The target is a bacterial anti-sigma factor antagonist.

Target sequence: MAVVGRLDAAQAPAAQTFLDRLSGPVVLDCTRLDYISSAGLGVLLKTQKRLMANAGRLRLRGVSRHVRDILVYSGFDQIIEIEAAP

Starting antibody Fv, numbered sequentially along its heavy (H:) and light (L:) chains: VH: EVQLLESGGGLVQPGGSLRLSCAASGFTFSTYVMSWVRQAPGKGLEWVSSITGSGGSTYYADSVKGRFTISRDNSKNTLYLQMNSLRAEDTAVYYCARADRPHLRGPGLPVVWGQGTTVTVSS VL: QAVLTQPASLSASPGASASLTCTLRSGFNVDLASIYWYQQKPGSPPQYLLRYHDLLGKQQGSGVPSRFSGSKDASANAGILLISGLQSEDEADYYCMIRTSDALVFGGGTKLTVL

The two are predicted to dock like this:
């Protein structure tokens, strides 16, 4: 599952609708994710909470340094697994 | 029960060296980020350094870069801080702290703390 | 300029509420940050209290009473630790902290006195 461009307030509703259809363990391919806002973080948090309630979880793959810095600063690296760089 | 016990503090002259140790027990030491946090007398908390579970990444405050080296021996469940070129402003209680959960990258969130060991740098 | 600024002291009465502020330096946006809070009593190591990002992104430390809670004042670019129902044992030093990919940064601390 790939996320491309920006996950901001404009894209958050469509992203949430799409992610709400997924179940079980989900890996998001973030290699083309350039930016994430507070609204985007909210999408990831809601998705993670829903997946964990049903024995799944969200993992992020290919996270850039810039997006990783945002995730750490916001504390979301403590909620959502970020795969180590190869 | 998780325990962290610091040792190696003492009185040292400026320019001197000292090595702190932190003996860990009650958890899988090799998977946790460990940190040193210090507190000068009457002052606030200052993060000093962190090291990943494997020892593969280390992080330092600007105030100690080039002078302090964090290391660990996972076979002995022991964290170390080698302090060289000591200055009066390094005088503090040094706390060993463990991150809240295993397998973190970066300096982790310190949640389990030792009681500290005192370093005094004075002529 | 310090990254995190806390008032040096604050006093409040037993049973009242105290709001402890942690202001981020210009260039940092509190809305994006998780703010971590620690309590330290004399002669003891710090104890982790809680993390606050927003209502969905918060976490209470183990054994920390629910009368401790986090919030933010975006107009002041500040994190807030709220302590309701103040008790005498809440008299302590309180530190805020933020975490980056490379560092932990503590505020200077606030001494809370319960009179």

Every structure and every verdict on binding here comes from prediction, not measurement.

The first mutant is L:S34F+L:R99G, and predicted binding drops relative to the starting template. L:Ser34 hydrogen-bonds to the backbone of target Tyr73 and Ser74, while L:Arg99 forms a salt bridge with target Asp77. The mutant cannot be placed reliably on the target. Crowding by phenylalanine and loss of the charge are both plausible causes.

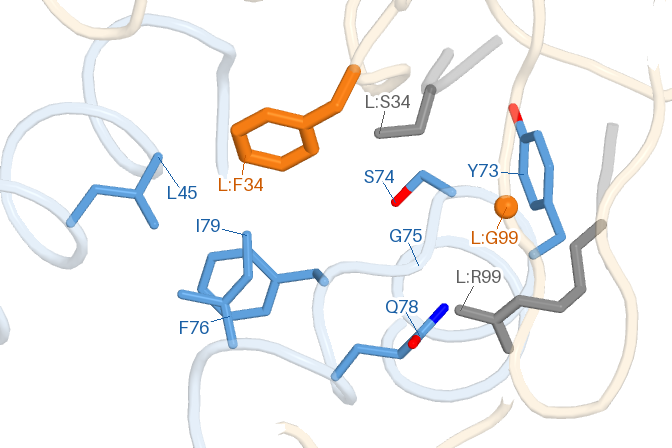
L:S34F+L:R99G near target Tyr73, Ser74 and Gln78, with old side chains gray, new ones orange and target residues blue. The close-ups each come from a single predicted structure, whose polar contacts are dashed; some don't hold up in repeat predictions, and the text doesn't count them.

With H:T52S+L:F28L in place, the target is predicted to be engaged less well than by the template. H:Thr52 has no stable contact, whereas L:Phe28 in CDR-L1 rests against target Tyr73. That casts suspicion on the light-chain mutation, but the modelled complex is too uncertain to confirm it.

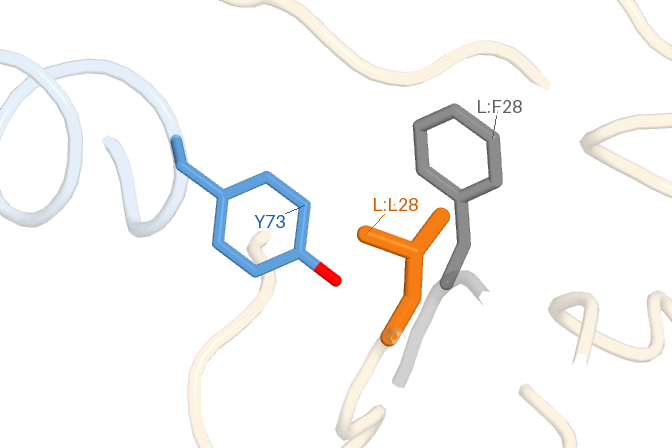
L:F28L beside target Tyr73.

Computed binding strength for L:R99W+L:S101D seems lower than for the template. In CDR-L3, tryptophan removes the charge that pairs with target Asp77, and aspartate puts an acid where serine hydrogen-bonds to target Asp69. Both seem ill suited to an acidic surface, though no reliable binding geometry emerges.

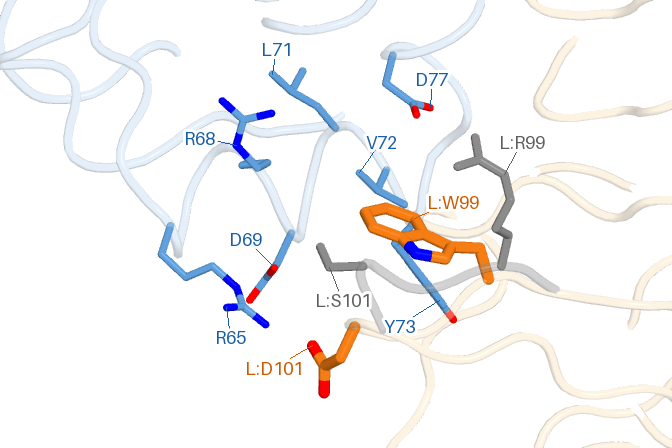
L:R99W+L:S101D laid onto the template's pose, near target Asp69, Val72 and Asp77.

For L:L32A+L:S101I, the predicted strength of binding persists, and the template stays. Alanine still reaches target Tyr73. Isoleucine gives up the hydrogen bond to target Asp69 but lies against Arg65, Arg68 and Asp69, so packing may compensate.

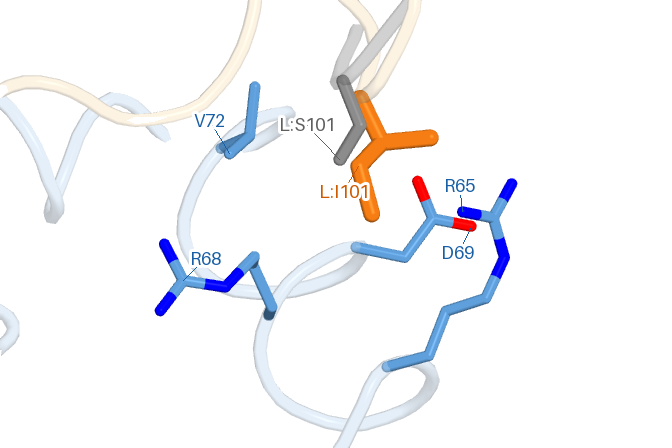
L:S101I with target Arg65, Arg68 and Asp69.

The binder bearing H:L109Y+L:H53S far outperforms the template in the model and replaces it. H:Tyr109 contacts target Gln78, as leucine did. In CDR-L2, histidine lay against target Ser74 and Phe76, while serine only grazes Ser74. Yet L:Leu55 now reaches target Ser38 and Leu41, and H:Leu104 reaches Gln78. The smaller residue may let its loop settle closer, although neither mutation is tested alone.

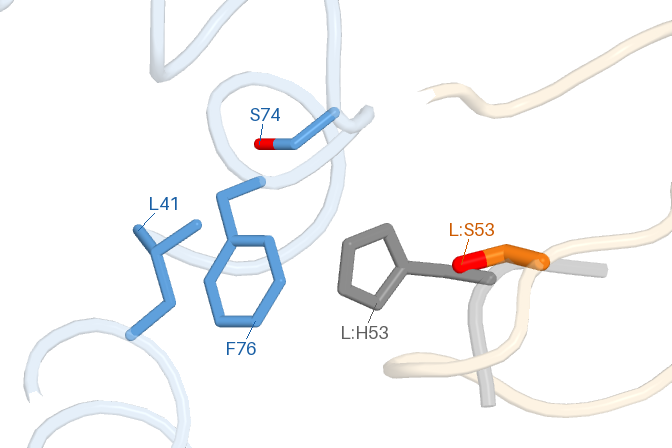
L:H53S with target Leu41, Ser74 and Phe76.

Next comes L:L55Y+L:S101E; binding drops, per the model. Tyrosine keeps leucine's contacts with target Ser38, Leu41 and Phe76 and adds Ser74. Glutamate forms salt bridges with target Arg65 and Arg68 but sits close to Asp69. That repulsion, or the bulkier and more polar tyrosine, may outweigh the added contacts.

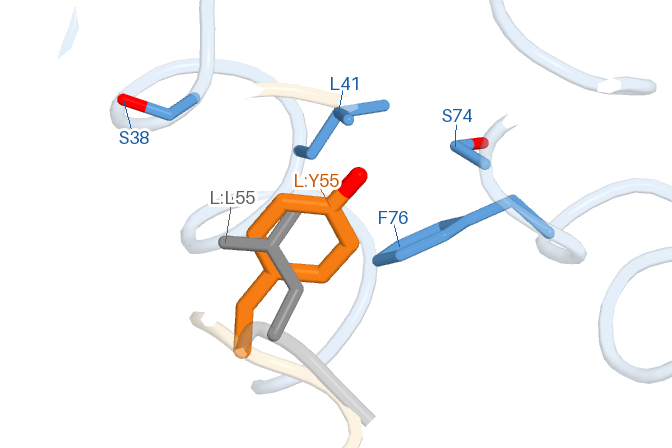
L:L55Y among target Ser38, Leu41, Ser74 and Phe76.

With H:G106S+H:Y109P in place, predicted engagement improves, and this mutant becomes the template. In CDR-H3, serine meets target Val72 where glycine had no lasting contact, while proline only brushes Gln78. H:Asp100 gains a hydrogen bond to target Gln78, and L:Ser101 gains one to Arg65. Removing glycine and adding proline both restrict a backbone, which may steady the loop.

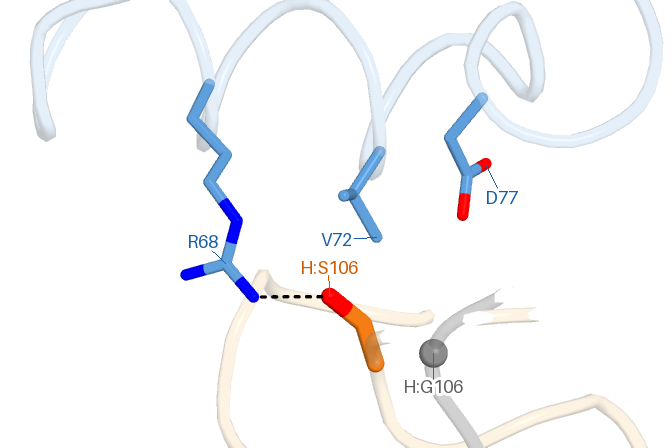
H:G106S with target Arg68, Val72 and Asp77.

Modelled binding for H:L104F+L:F28M seems weaker than for the template. The new side chains keep their respective target partners, Gln78 and Tyr73. However, H:Asp100 and L:Tyr36 lose their hydrogen bonds to Gln78, and H:Ser106 leaves Val72. Perhaps the larger ring at H:104 disturbs its neighbours.

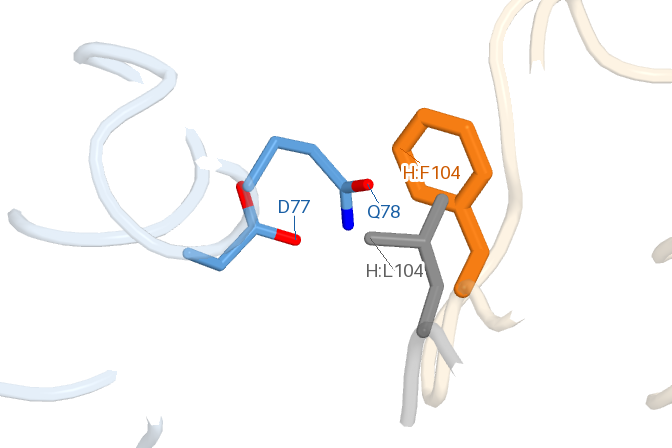
H:L104F beside target Asp77 and Gln78.

For H:D100L+L:L55E, the expected strength of binding shrinks sharply. The leucine side chain at H:100 cannot hydrogen-bond to target Gln78, and L:Glu55 abandons the patch of target Ser38, Leu41 and Phe76. A polar site receives a greasy group and a largely greasy site receives a charge, so either mismatch could be costly.

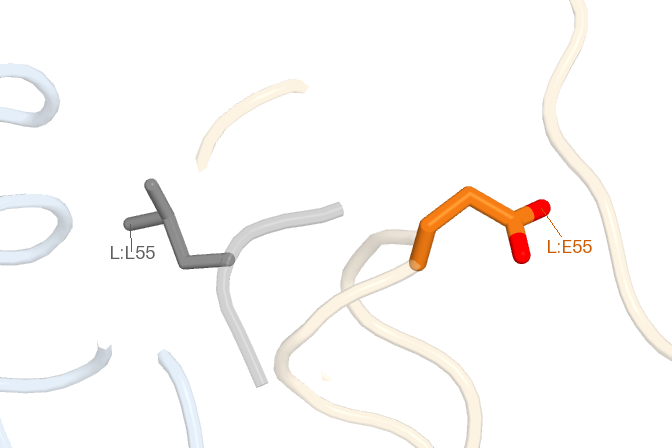
L:L55E, with the old binder laid onto the new pose and no target residue near enough to draw.

The binder bearing H:D100S+H:R105V is predicted to outperform the template and takes its place. Serine keeps the hydrogen bond to target Gln78 without a charge. Valine trades arginine's hydrogen bond to the target Ile82 backbone for packing against that residue, and still touches Ala84. CDR-H3 appears to resettle: H:Arg101 bonds to the backbone of target Asp77, H:His103 meets Glu81, and H:Leu104 shifts from Gln78 to Asp77, although H:Ser106 leaves Val72.

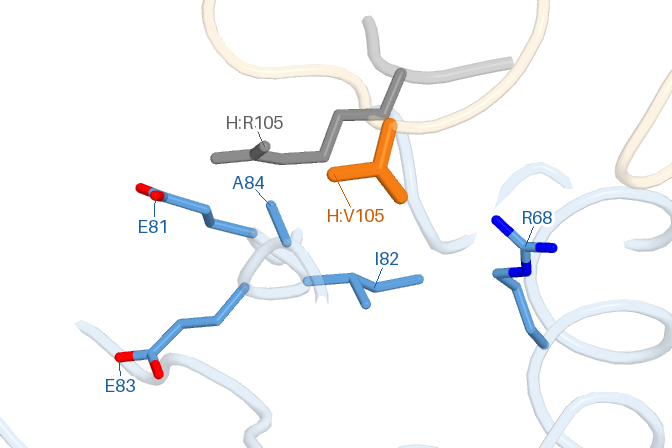
H:R105V near target Glu81, Ile82 and Ala84.

The next mutant is H:Y59L+L:I98F; computed binding falls. H:Tyr59 has only a marginal contact with target Arg68 to lose. L:Phe98 presses on target Tyr73, which isoleucine hardly reached, but L:Phe28 loses that same residue and L:Ser101 loses its hydrogen bond to Arg65. The new ring may simply displace existing contacts.

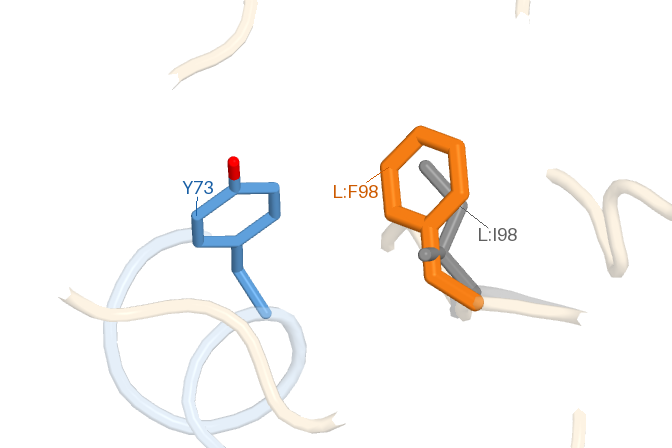
L:I98F beside target Tyr73.

With H:Y59H+L:F28D in place, the target is engaged about as well in the model, and the template is kept. H:His59 makes no lasting contact. L:Asp28 still lies against target Tyr73 and adds a hydrogen bond to it, perhaps offsetting contacts lost by H:His103 and L:Ser101. An aromatic ring thus appears dispensable at L:28.

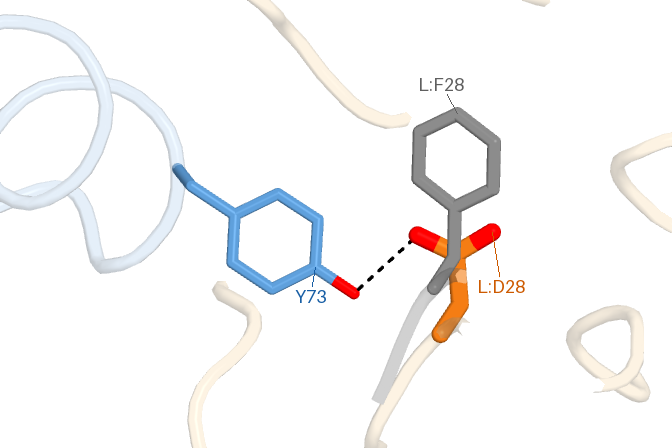
L:F28D beside target Tyr73.

Predicted binding strength for L:A33L+L:L56Y is far lower than for the template. L:Leu33 touches target Tyr73 as alanine did, but L:Phe28 and L:Leu32 lose their packing there and L:Asn29 loses its backbone hydrogen bond. This suggests that added bulk pries CDR-L1 away. L:Tyr56 also loses leucine's contact with target Leu45 and may share the blame.

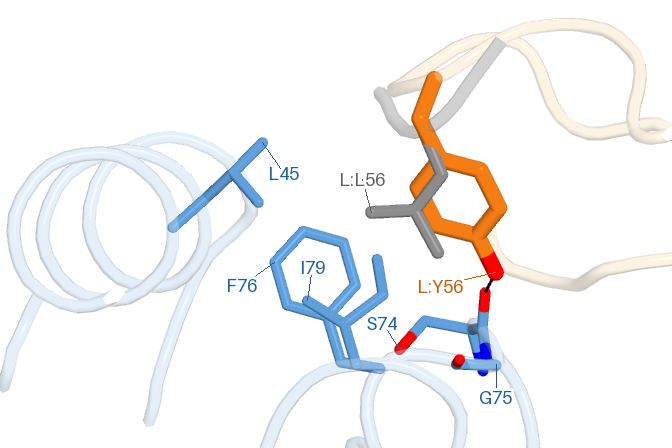
L:L56Y with target Leu45, Gly75, Phe76 and Ile79.

For H:H103N+L:N29D, computed binding holds its strength, and the template is unchanged. Asparagine only skims target Glu81, where histidine packed, so that contact seems minor. L:29 bonds to target Tyr73 through its backbone, which aspartate preserves.

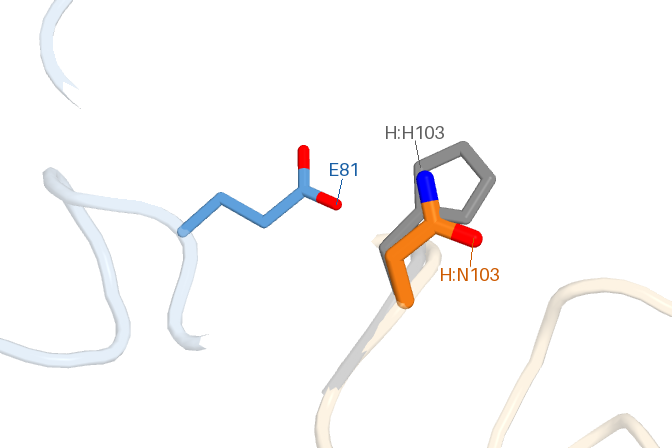
H:H103N beside target Glu81.

The binder bearing L:L32A+L:S101I, now built on the current template, performs like it in the prediction and is not carried forward. Alanine keeps target Tyr73 but loses Ser38. Isoleucine replaces hydrogen bonds to target Arg65 and Asp69 with packing across the same site, again an apparently even exchange.

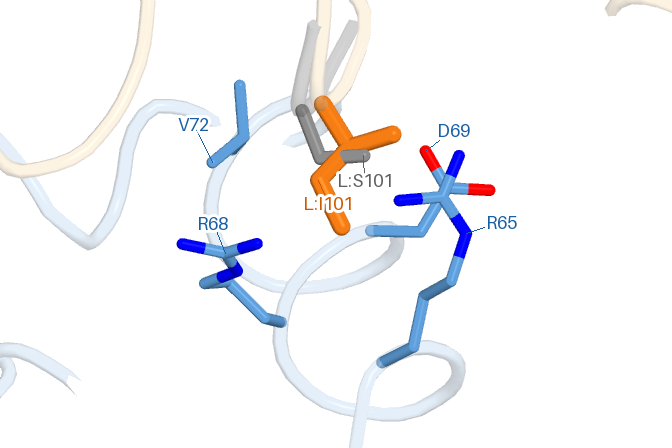
L:S101I with target Arg65, Arg68, Asp69 and Val72.

With the mutations H:L104E+L:T100W, binding drops, per the model. Glutamate gains a hydrogen bond to target Gln78 but brings negative charge next to Asp77, where leucine packed. Tryptophan reaches target Asp69 and Tyr73, whereas threonine only grazed Val72. Meanwhile L:Ser101 loses its bond to Asp69, and L:Asp102 approaches that acid while pairing with Arg68. The repulsions plausibly outweigh the gains.

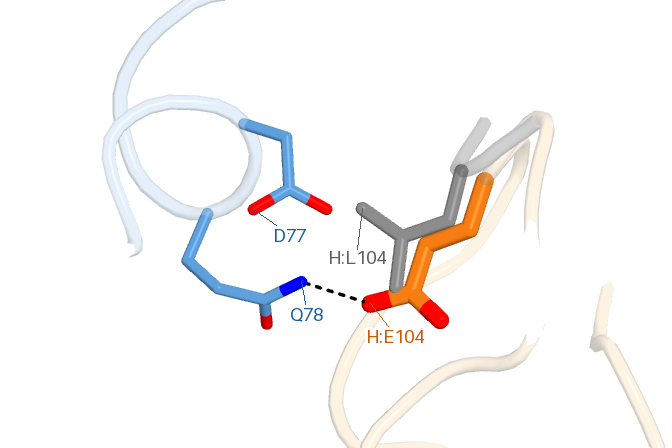
H:L104E beside target Asp77 and Gln78.

The best design overall is the starting antibody with H:D100S+H:R105V+H:G106S+H:L109P+L:H53S, and it is predicted to bind far better than the start.

Final sequence: VH: EVQLLESGGGLVQPGGSLRLSCAASGFTFSTYVMSWVRQAPGKGLEWVSSITGSGGSTYYADSVKGRFTISRDNSKNTLYLQMNSLRAEDTAVYYCARASRPHLVSPGPPVVWGQGTTVTVSS VL: QAVLTQPASLSASPGASASLTCTLRSGFNVDLASIYWYQQKPGSPPQYLLRYSDLLGKQQGSGVPSRFSGSKDASANAGILLISGLQSEDEADYYCMIRTSDALVFGGGTKLTVL

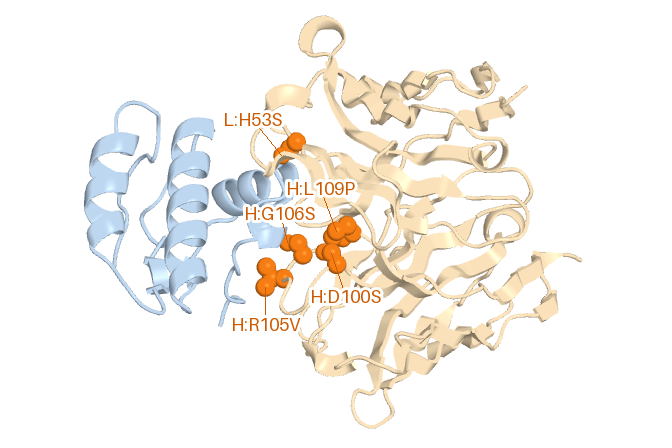
The whole final complex, with the target pale blue, the binder pale orange and side chains that differ from the start as orange spheres.

The predictions favor a binder that holds target Tyr73 with CDR-L1, and target Asp77 and Gln78 with CDR-H3 and L:Arg99. Around Tyr73, they favor keeping small residues at L:33 and L:34, along with the backbone hydrogen bonds of L:29 and L:34. In CDR-L2, the preferred combination is a small serine at L:53 with leucines at L:55 and L:56, covering target Leu41, Leu45, Phe76 and Ile79. In CDR-H3, it is a small hydrogen-bonding residue at H:100, arginine at H:101 reaching the target backbone, aliphatic residues at H:104 and H:105, serine at H:106 and proline at H:109. L:101 accepts serine or isoleucine, and L:28, L:29, L:32 and H:103 allow some variation.

The predictions disfavor new acids at L:101 and H:104, near target Asp69 and Asp77, as well as an acid at L:55, loss of L:Arg99, and added bulk around Tyr73 or at the CDR-L2 leucines. Because the mutations come in pairs, each preference at a single position remains an inference.